# Computed mutants of a minibinder against a DUF1980 domain-containing protein

The target is a DUF1980 domain-containing protein from Oscillospiraceae.

Target sequence: MRKTAILAAGLLLLTGCGETQDQEVHYIKTSVMYNTLTDMYQNPDDYLGKIYHMTGTLYPSTDQNGQTFYSVYVEGADGHGIGLELDYSSFEGLADYDTITVEGKLEKETGNVNGTHSEYLILRVSSLEKRESK

Starting binder: MKLKELDFMKNLYIKRADGRFLVLKDKDGNKLEIPLENFDPEEELEKQGYEINEGLLEMLEEIQKVVAESEEKDDSDLVEEIFEVVDKYLQ

The predicted pose of the binder on its target:
Amino acid sequence: MRKTAILAAGLLLLTGCGETQDQEVHYIKTSVMYNTLTDMYQNPDDYLGKIYHMTGTLYPSTDQNGQTFYSVYVEGADGHGIGLELDYSSFEGLADYDTITVEGKLEKETGNVNGTHSEYLILRVSSLEKRESK
Amino acid sequence: MKLKELDFMKNLYIKRADGRFLVLKDKDGNKLEIPLENFDPEEELEKQGYEINEGLLEMLEEIQKVVAESEEKDDSDLVEEIFEVVDKYLQ
């Protein structure tokens, strides 16, 4: 295997100067979460690459292949909703529409939908917690 | 920085390893980053080069009190209380 030298080069990149272990976590206030997510979709460059902490509803969706994927979801004052897709390892032990708090990094995902190349936002979740109501 | 110039959607609560911070932004993009664990509102404004505004000072003093009087609240609950204060002063 000739891949060993590449791993050593990758290790050097991880030790770059000025790197810290501190990352900022940006807390999204629940009462403005709908408006914040709306702005996020309209101006994604202001949000990409940052870590967000938010609380919303675990909302199920079905893709073209019949597979379930999940979003954190919030309704606006008029009853319309907005969601942010979650990339997480397991939703085991959660029920659809549970209240959840998620923390993760906002990234752009590229997909091919019906032959159309598209981009969408996804949260790379590092922490998910079910909230008890109240 | 003046209260009426704050950009309602751009004020942030940030958690880092060295503490918790309230970030206030005005509509011109000027930024005031306040360490919540231990700050003096008037001293913090002066240190960051902002003119003392009575309304802004009063808001920050109230936020300091909320943080100091918080019991064992988690950060999600504390954030909601802090921004209730901000919303009150922006009205």

Structures and outcomes here are computed, not measured: each effect is read from an interface score given by a structure prediction model.

## K15E

The K15E mutant scored far below the starting design, which therefore stayed the best design so far. Lys15 lies in the binder's first strand, where its backbone paired with the backbone of target Val25 and its side chain packed against target Tyr27. With Glu there, the model no longer placed the binder confidently. Reversing the charge is a plausible cause, since the backbone pairing does not itself require a lysine.

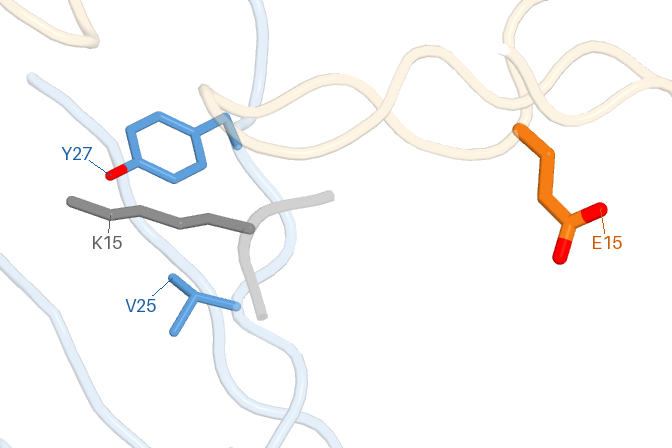
K15E laid onto the earlier design's pose, with the old side chain gray, the new one orange and target residues Val25 and Tyr27 blue. In every panel, a dashed line is a polar contact in that particular model; some don't hold up in repeat predictions, and the text doesn't count them.

## D75Y

Putting Tyr at position 75 was predicted to weaken binding greatly. Asp75 sits in the binder's third helix and had only a slight contact with target Tyr27. The mutant had no reliable pose, so any new contact is unknown. A large aromatic ring replacing a small acid may have been too bulky for this spot.

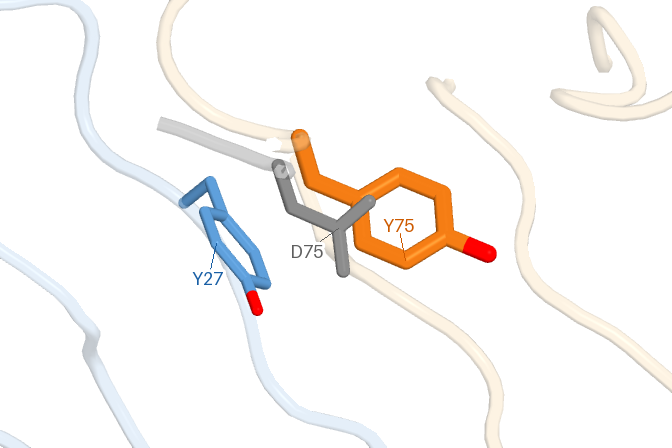
D75Y laid onto the earlier design's pose, near target Tyr27.

## E80D

E80D brought a clear predicted loss, though not among the largest. From the third helix, the Glu80 side chain had hydrogen-bonded to both the backbone and the side chain of target Thr30. Asp keeps the negative charge but is shorter, so it may not have reached as well. The mutant's placement was uncertain, and Glu80 was kept.

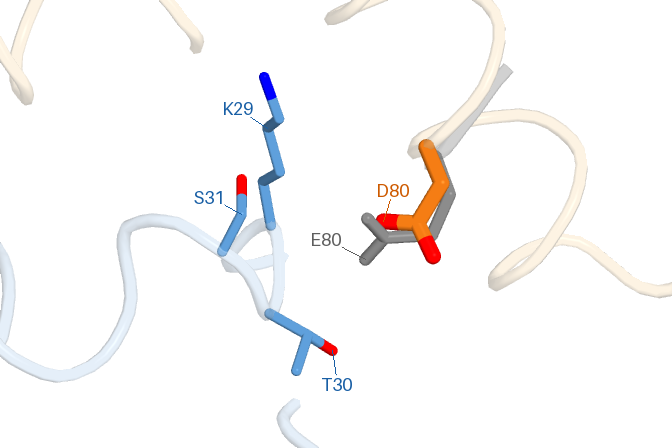
E80D laid onto the earlier design's pose, with target residues Lys29, Thr30 and Ser31.

## K15W

With Trp at position 15, the mutant scored far below the best design so far, still the starting design. The same strand pairing with target Val25 and packing on target Tyr27 were at stake, and again no trustworthy pose emerged. Glu and Trp have little in common except that both remove lysine's positive charge, so that charge may matter here.

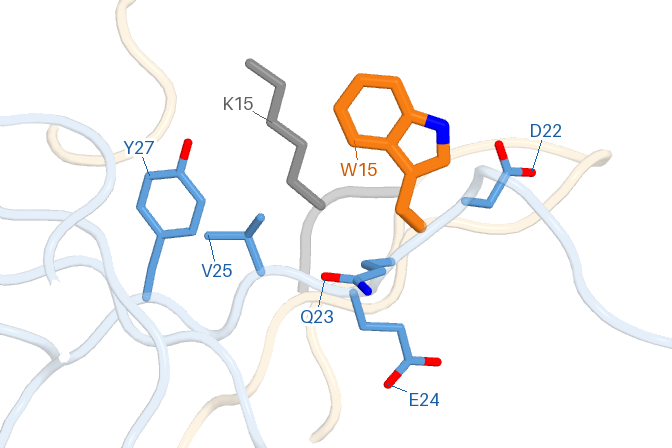
K15W laid onto the earlier design's pose, with target residues Asp22, Gln23, Glu24, Val25 and Tyr27.

## F8M

The F8M mutant scored above the starting design and became the best design so far. Position 8 is in the loop before the first strand. Phe8 had only grazed target Val32, and Met8 made an equally light contact with target Lys29. The clearer gains lay elsewhere: Met9 packed on target Thr36, while Arg16 paired by backbone with target Gln23 and hydrogen-bonded to target Tyr27. The contacts of residue 8 itself do not explain the improvement.

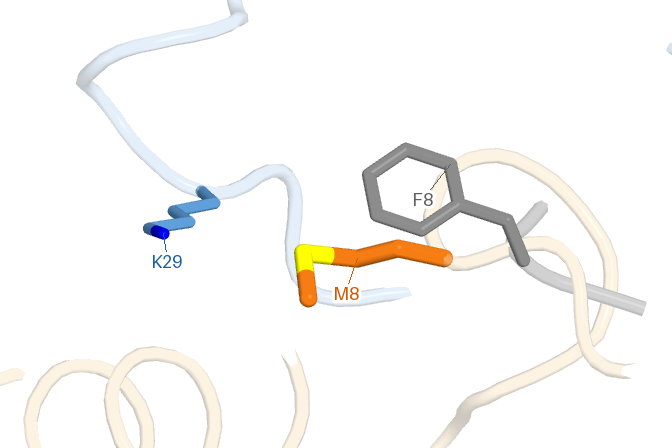
F8M, with the old binder laid onto the new pose, near target Lys29.

## M8F, L12E and A17S

Together, these three mutations were predicted to strengthen binding, and all were carried forward. M8F restored the original Phe, whose backbone now hydrogen-bonded to target Lys29 while its ring packed on target Val32. In the first strand, Leu12 had made only a faint contact with target His26; Glu12 hydrogen-bonded to it. Ser17, in a loop, had no steady contact.

The binder also shifted on the target. Tyr13 gained backbone pairing with target Tyr27, while Lys10 lost salt bridges to target Asp39 and Asp46. Swapping a greasy side chain for a polar one beside a histidine may have helped, but the trio cannot be separated.

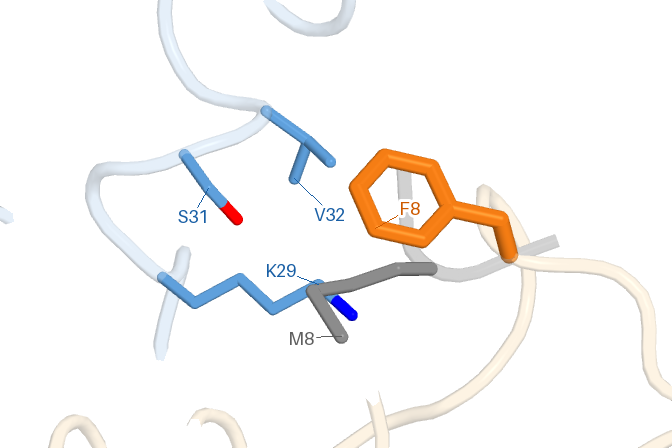
M8F, with the old binder laid onto the new pose, and target residues Lys29, Ser31 and Val32.

## N11I and R16N

This double mutant scored above the best design so far and replaced it. Both positions are in the first strand. Asn11 had lacked a steady contact; Ile11 paired by backbone with target Lys29 and packed on target Lys29 and Val32. Arg16 had packed on target Glu24, and Asn16 kept that packing while adding a hydrogen bond.

The pose shifted again, and Glu5 gained a salt bridge to target Lys29 and a hydrogen bond to target Ser31. Ile's nonpolar surface probably suits Val32, though the gain belongs to the pair.

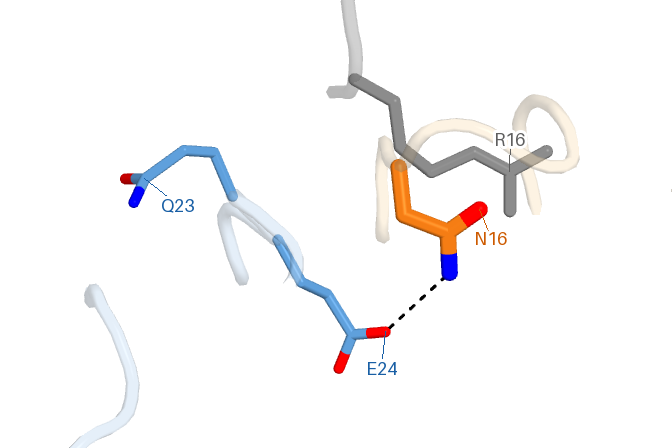
R16N, with target residues Gln23 and Glu24.

## I11W and E12R

Changing these neighboring strand residues together produced a large predicted loss. Ile11 had packed on target Lys29 and Val32, and Glu12 had hydrogen-bonded to and packed on target His26. Neither set of contacts could be confirmed in the mutant, whose pose was unreliable. Trp is much bulkier than Ile, and Arg reverses Glu's charge; either change could be responsible.

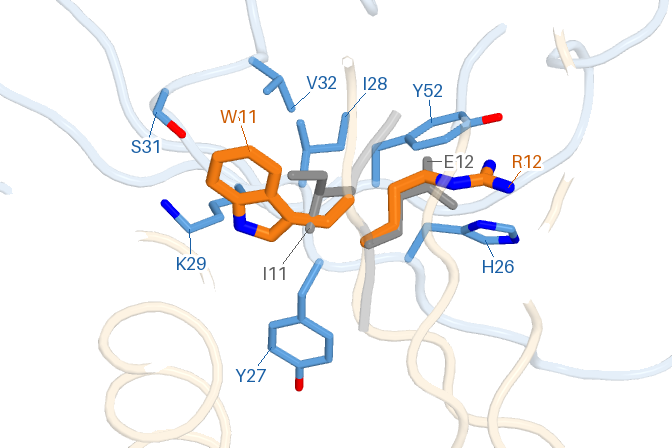
I11W and E12R laid onto the earlier design's pose, with target residues His26, Tyr27, Ile28, Lys29, Ser31, Val32 and Tyr52.

## D87S

The D87S mutant scored far below the best design so far. Asp87, in the third helix, had formed a salt bridge with target Lys29. Ser is small and polar but uncharged, so it cannot replace that salt bridge, which probably contributed to the loss. The model gave no dependable placement.

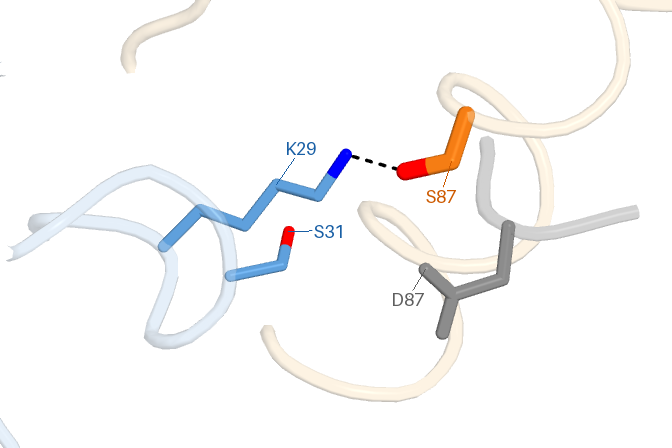
D87S, with target residues Lys29 and Ser31.

## D87E

Keeping the negative charge but lengthening the side chain was also predicted to weaken binding greatly. Glu87 could in principle pair with target Lys29 as Asp87 had, yet the pose again became uncertain. Charge alone therefore seems insufficient here; the extra length may fit poorly.

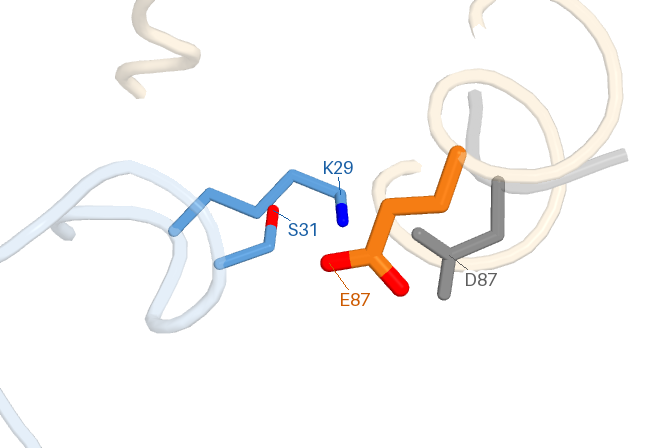
D87E laid onto the earlier design's pose, with target residues Lys29 and Ser31.

## F83N

F83N caused a large predicted loss, leaving Phe83 in place. This third-helix residue had packed on target Ile28 and Lys29. Asn is smaller and polar, so it offers much less nonpolar surface for that packing, a likely reason that the model lost confidence in the complex.

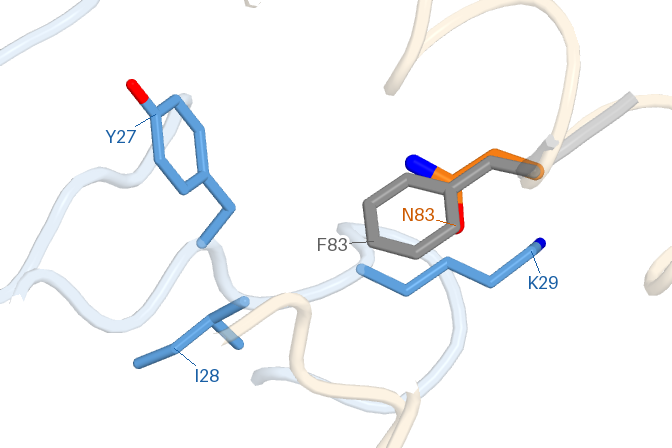
F83N laid onto the earlier design's pose, with target residues Tyr27, Ile28 and Lys29.

## Y13F, V79I and D87E

The triple mutant scored far below the best design so far, without a confident pose. Tyr13 had paired by backbone with target Tyr27 and packed on it, Val79 had packed on the same tyrosine from the third helix, and Asp87 had held its salt bridge to target Lys29. D87E had already done badly alone, so this result says little about Y13F or V79I.

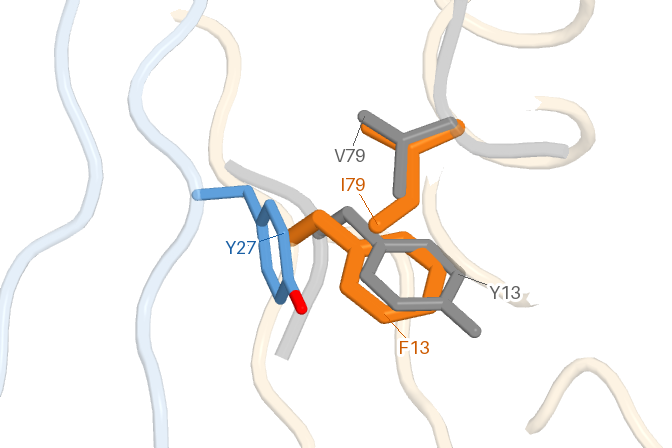
Y13F and V79I laid onto the earlier design's pose, near target Tyr27.

## L6T

L6T left the predicted score essentially unchanged and was not carried forward. Leu6, in the loop before the first strand, had light contacts with target Ser31, Asn35 and Ala77. Thr6 kept only a slight one with Asn35, while Lys10 gained packing on target Thr36. With so little contact to lose, the position was probably tolerant of a smaller, more polar side chain.

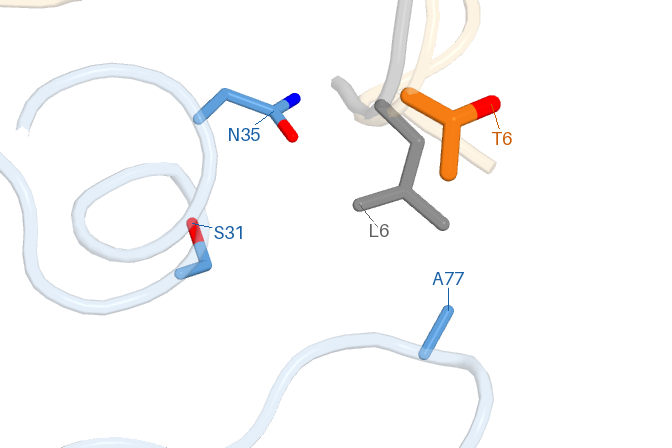
L6T, with target residues Ser31, Asn35 and Ala77.

## E12D and E80Q

This pair was predicted to weaken binding greatly, even though several contacts survived or appeared. Asp12 still hydrogen-bonded to target His26 but no longer packed on it. Glu80 had by now formed a salt bridge with target Arg131; Gln80 instead hydrogen-bonded to target Thr30 and to the backbone of target Ile28.

The pose shifted, costing Glu5 its contacts with target Lys29 and Ser31, and Phe8 its backbone hydrogen bond to target Asn35. Losing the charge opposite Arg131 may have hurt, but the two mutations cannot be told apart.

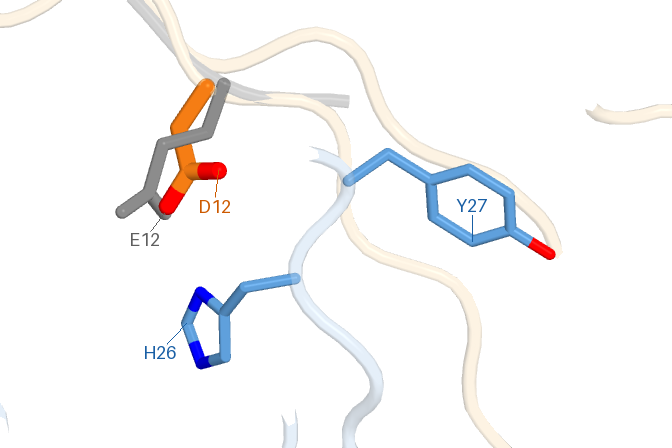
E12D, with the old binder laid onto the new pose, and target residues His26 and Tyr27.

## E12W, V79I and E80Q

These three mutations together gave another large predicted loss. Before them, Glu12 had bonded to target His26, Val79 had packed on target Tyr27, and Glu80 had bridged to target Arg131. The new contacts could not be trusted. Trp12 and Gln80 both discard a negative charge, a possible cause, but no single mutation can be blamed.

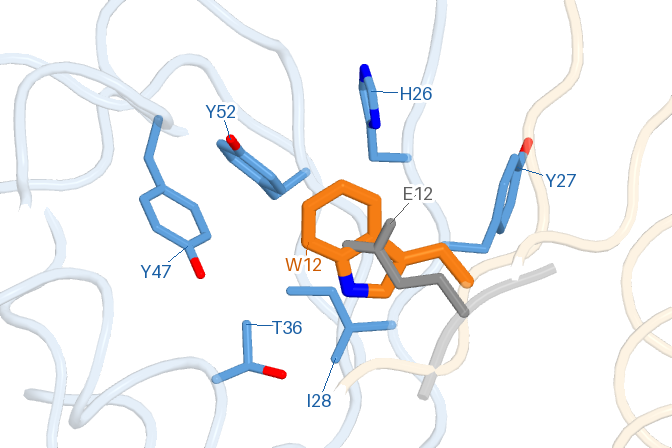
E12W, with target residues His26, Tyr27, Ile28, Thr36, Tyr47 and Tyr52.

## L6V, K10R and F83A

The mutant scored far below the best design so far. Leu6 had made only light contacts, Lys10 had packed on target Tyr47, and Phe83 had packed on target Ile28 and Lys29. No confident pose replaced them. Ala83 removes most of the aromatic side chain's bulk, which fits the earlier loss with Asn83, though L6V and K10R were not tested separately.

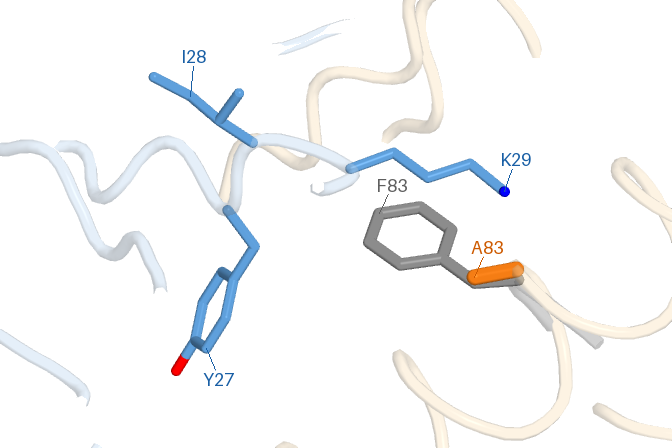
F83A laid onto the earlier design's pose, with target residues Tyr27, Ile28 and Lys29.

## V79A

V79A brought a predicted gain and became the best design so far. Ala79 still packed on target Tyr27 from the third helix, and nearby Asp75 now packed there too. The smaller side chain may have let the helix sit more comfortably against the tyrosine.

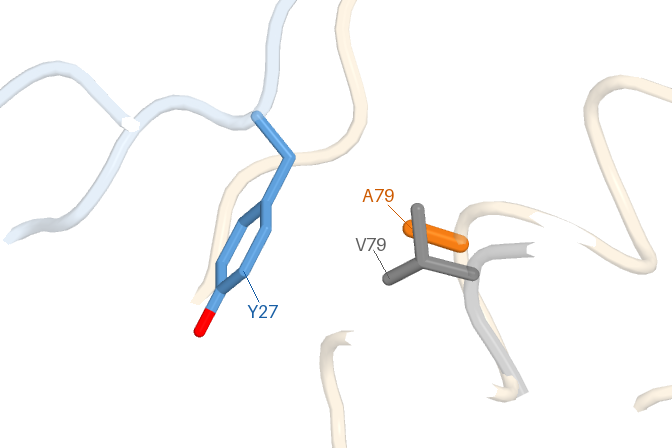
V79A, near target Tyr27.

## N16L, A79T and F83E

Combined, these mutations were predicted to weaken binding greatly, and none was kept. Asn16 had hydrogen-bonded to target Glu24, Ala79 had packed on target Tyr27, and Phe83 had packed on target Tyr27, Ile28 and Lys29. The pose became unreliable. Leu16 cannot make a side-chain hydrogen bond, and Glu83 swaps a nonpolar ring for a charge; either may have contributed.

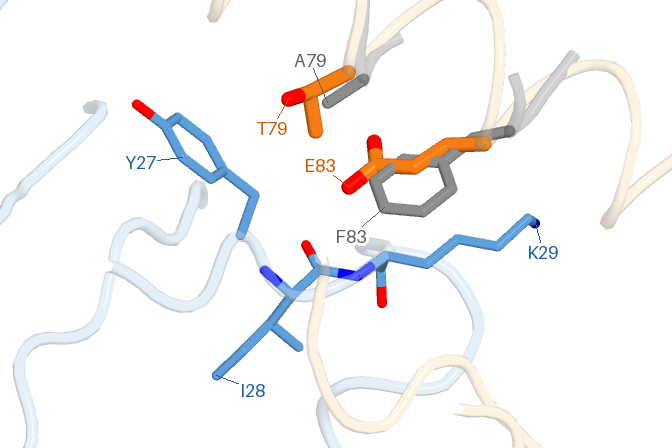
A79T and F83E laid onto the earlier design's pose, with target residues Tyr27, Ile28 and Lys29.

## The overall best design

The V79A mutant finished as the overall best, scoring far above the starting design. It differs from the start by N11I, L12E, A17S, R16N and V79A, with Phe8 restored.

Final binder: MKLKELDFMKIEYIKNSDGRFLVLKDKDGNKLEIPLENFDPEEELEKQGYEINEGLLEMLEEIQKVVAESEEKDDSDLAEEIFEVVDKYLQ

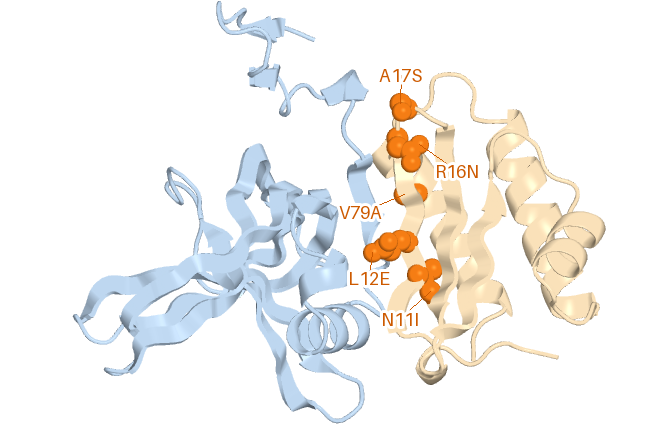
The whole final complex, with the target pale blue, the binder pale orange and the side chains that differ from the start shown as orange spheres.

## What this target wants from a binder

The predictions favor a first strand that pairs with the target's backbone through binder residues 9, 11, 13 and 15, opposite target Thr36, Lys29, Tyr27 and Val25. Within it, they favor a mid-sized nonpolar residue at 11, Glu at 12 near His26, Lys at 15 and a polar Asn at 16 beside Glu24. Only position 15 was tested alone; the preferences at 11, 12 and 16 come from combinations.

On the third helix, the predictions favor a small Ala at 79 against target Tyr27, a large aromatic Phe at 83 over Tyr27, Ile28 and Lys29, and Asp at 87 to pair with Lys29. Glu80 is also best kept: Asp was worse alone, and Gln appeared only in failing combinations.

The clearest things to avoid are Glu or Trp at 15, Tyr at 75, Asn at 83, and either Ser or Glu at 87. Position 6 tolerated Thr, so it may offer some freedom. Tyr13 was never tested by itself, and its importance remains open.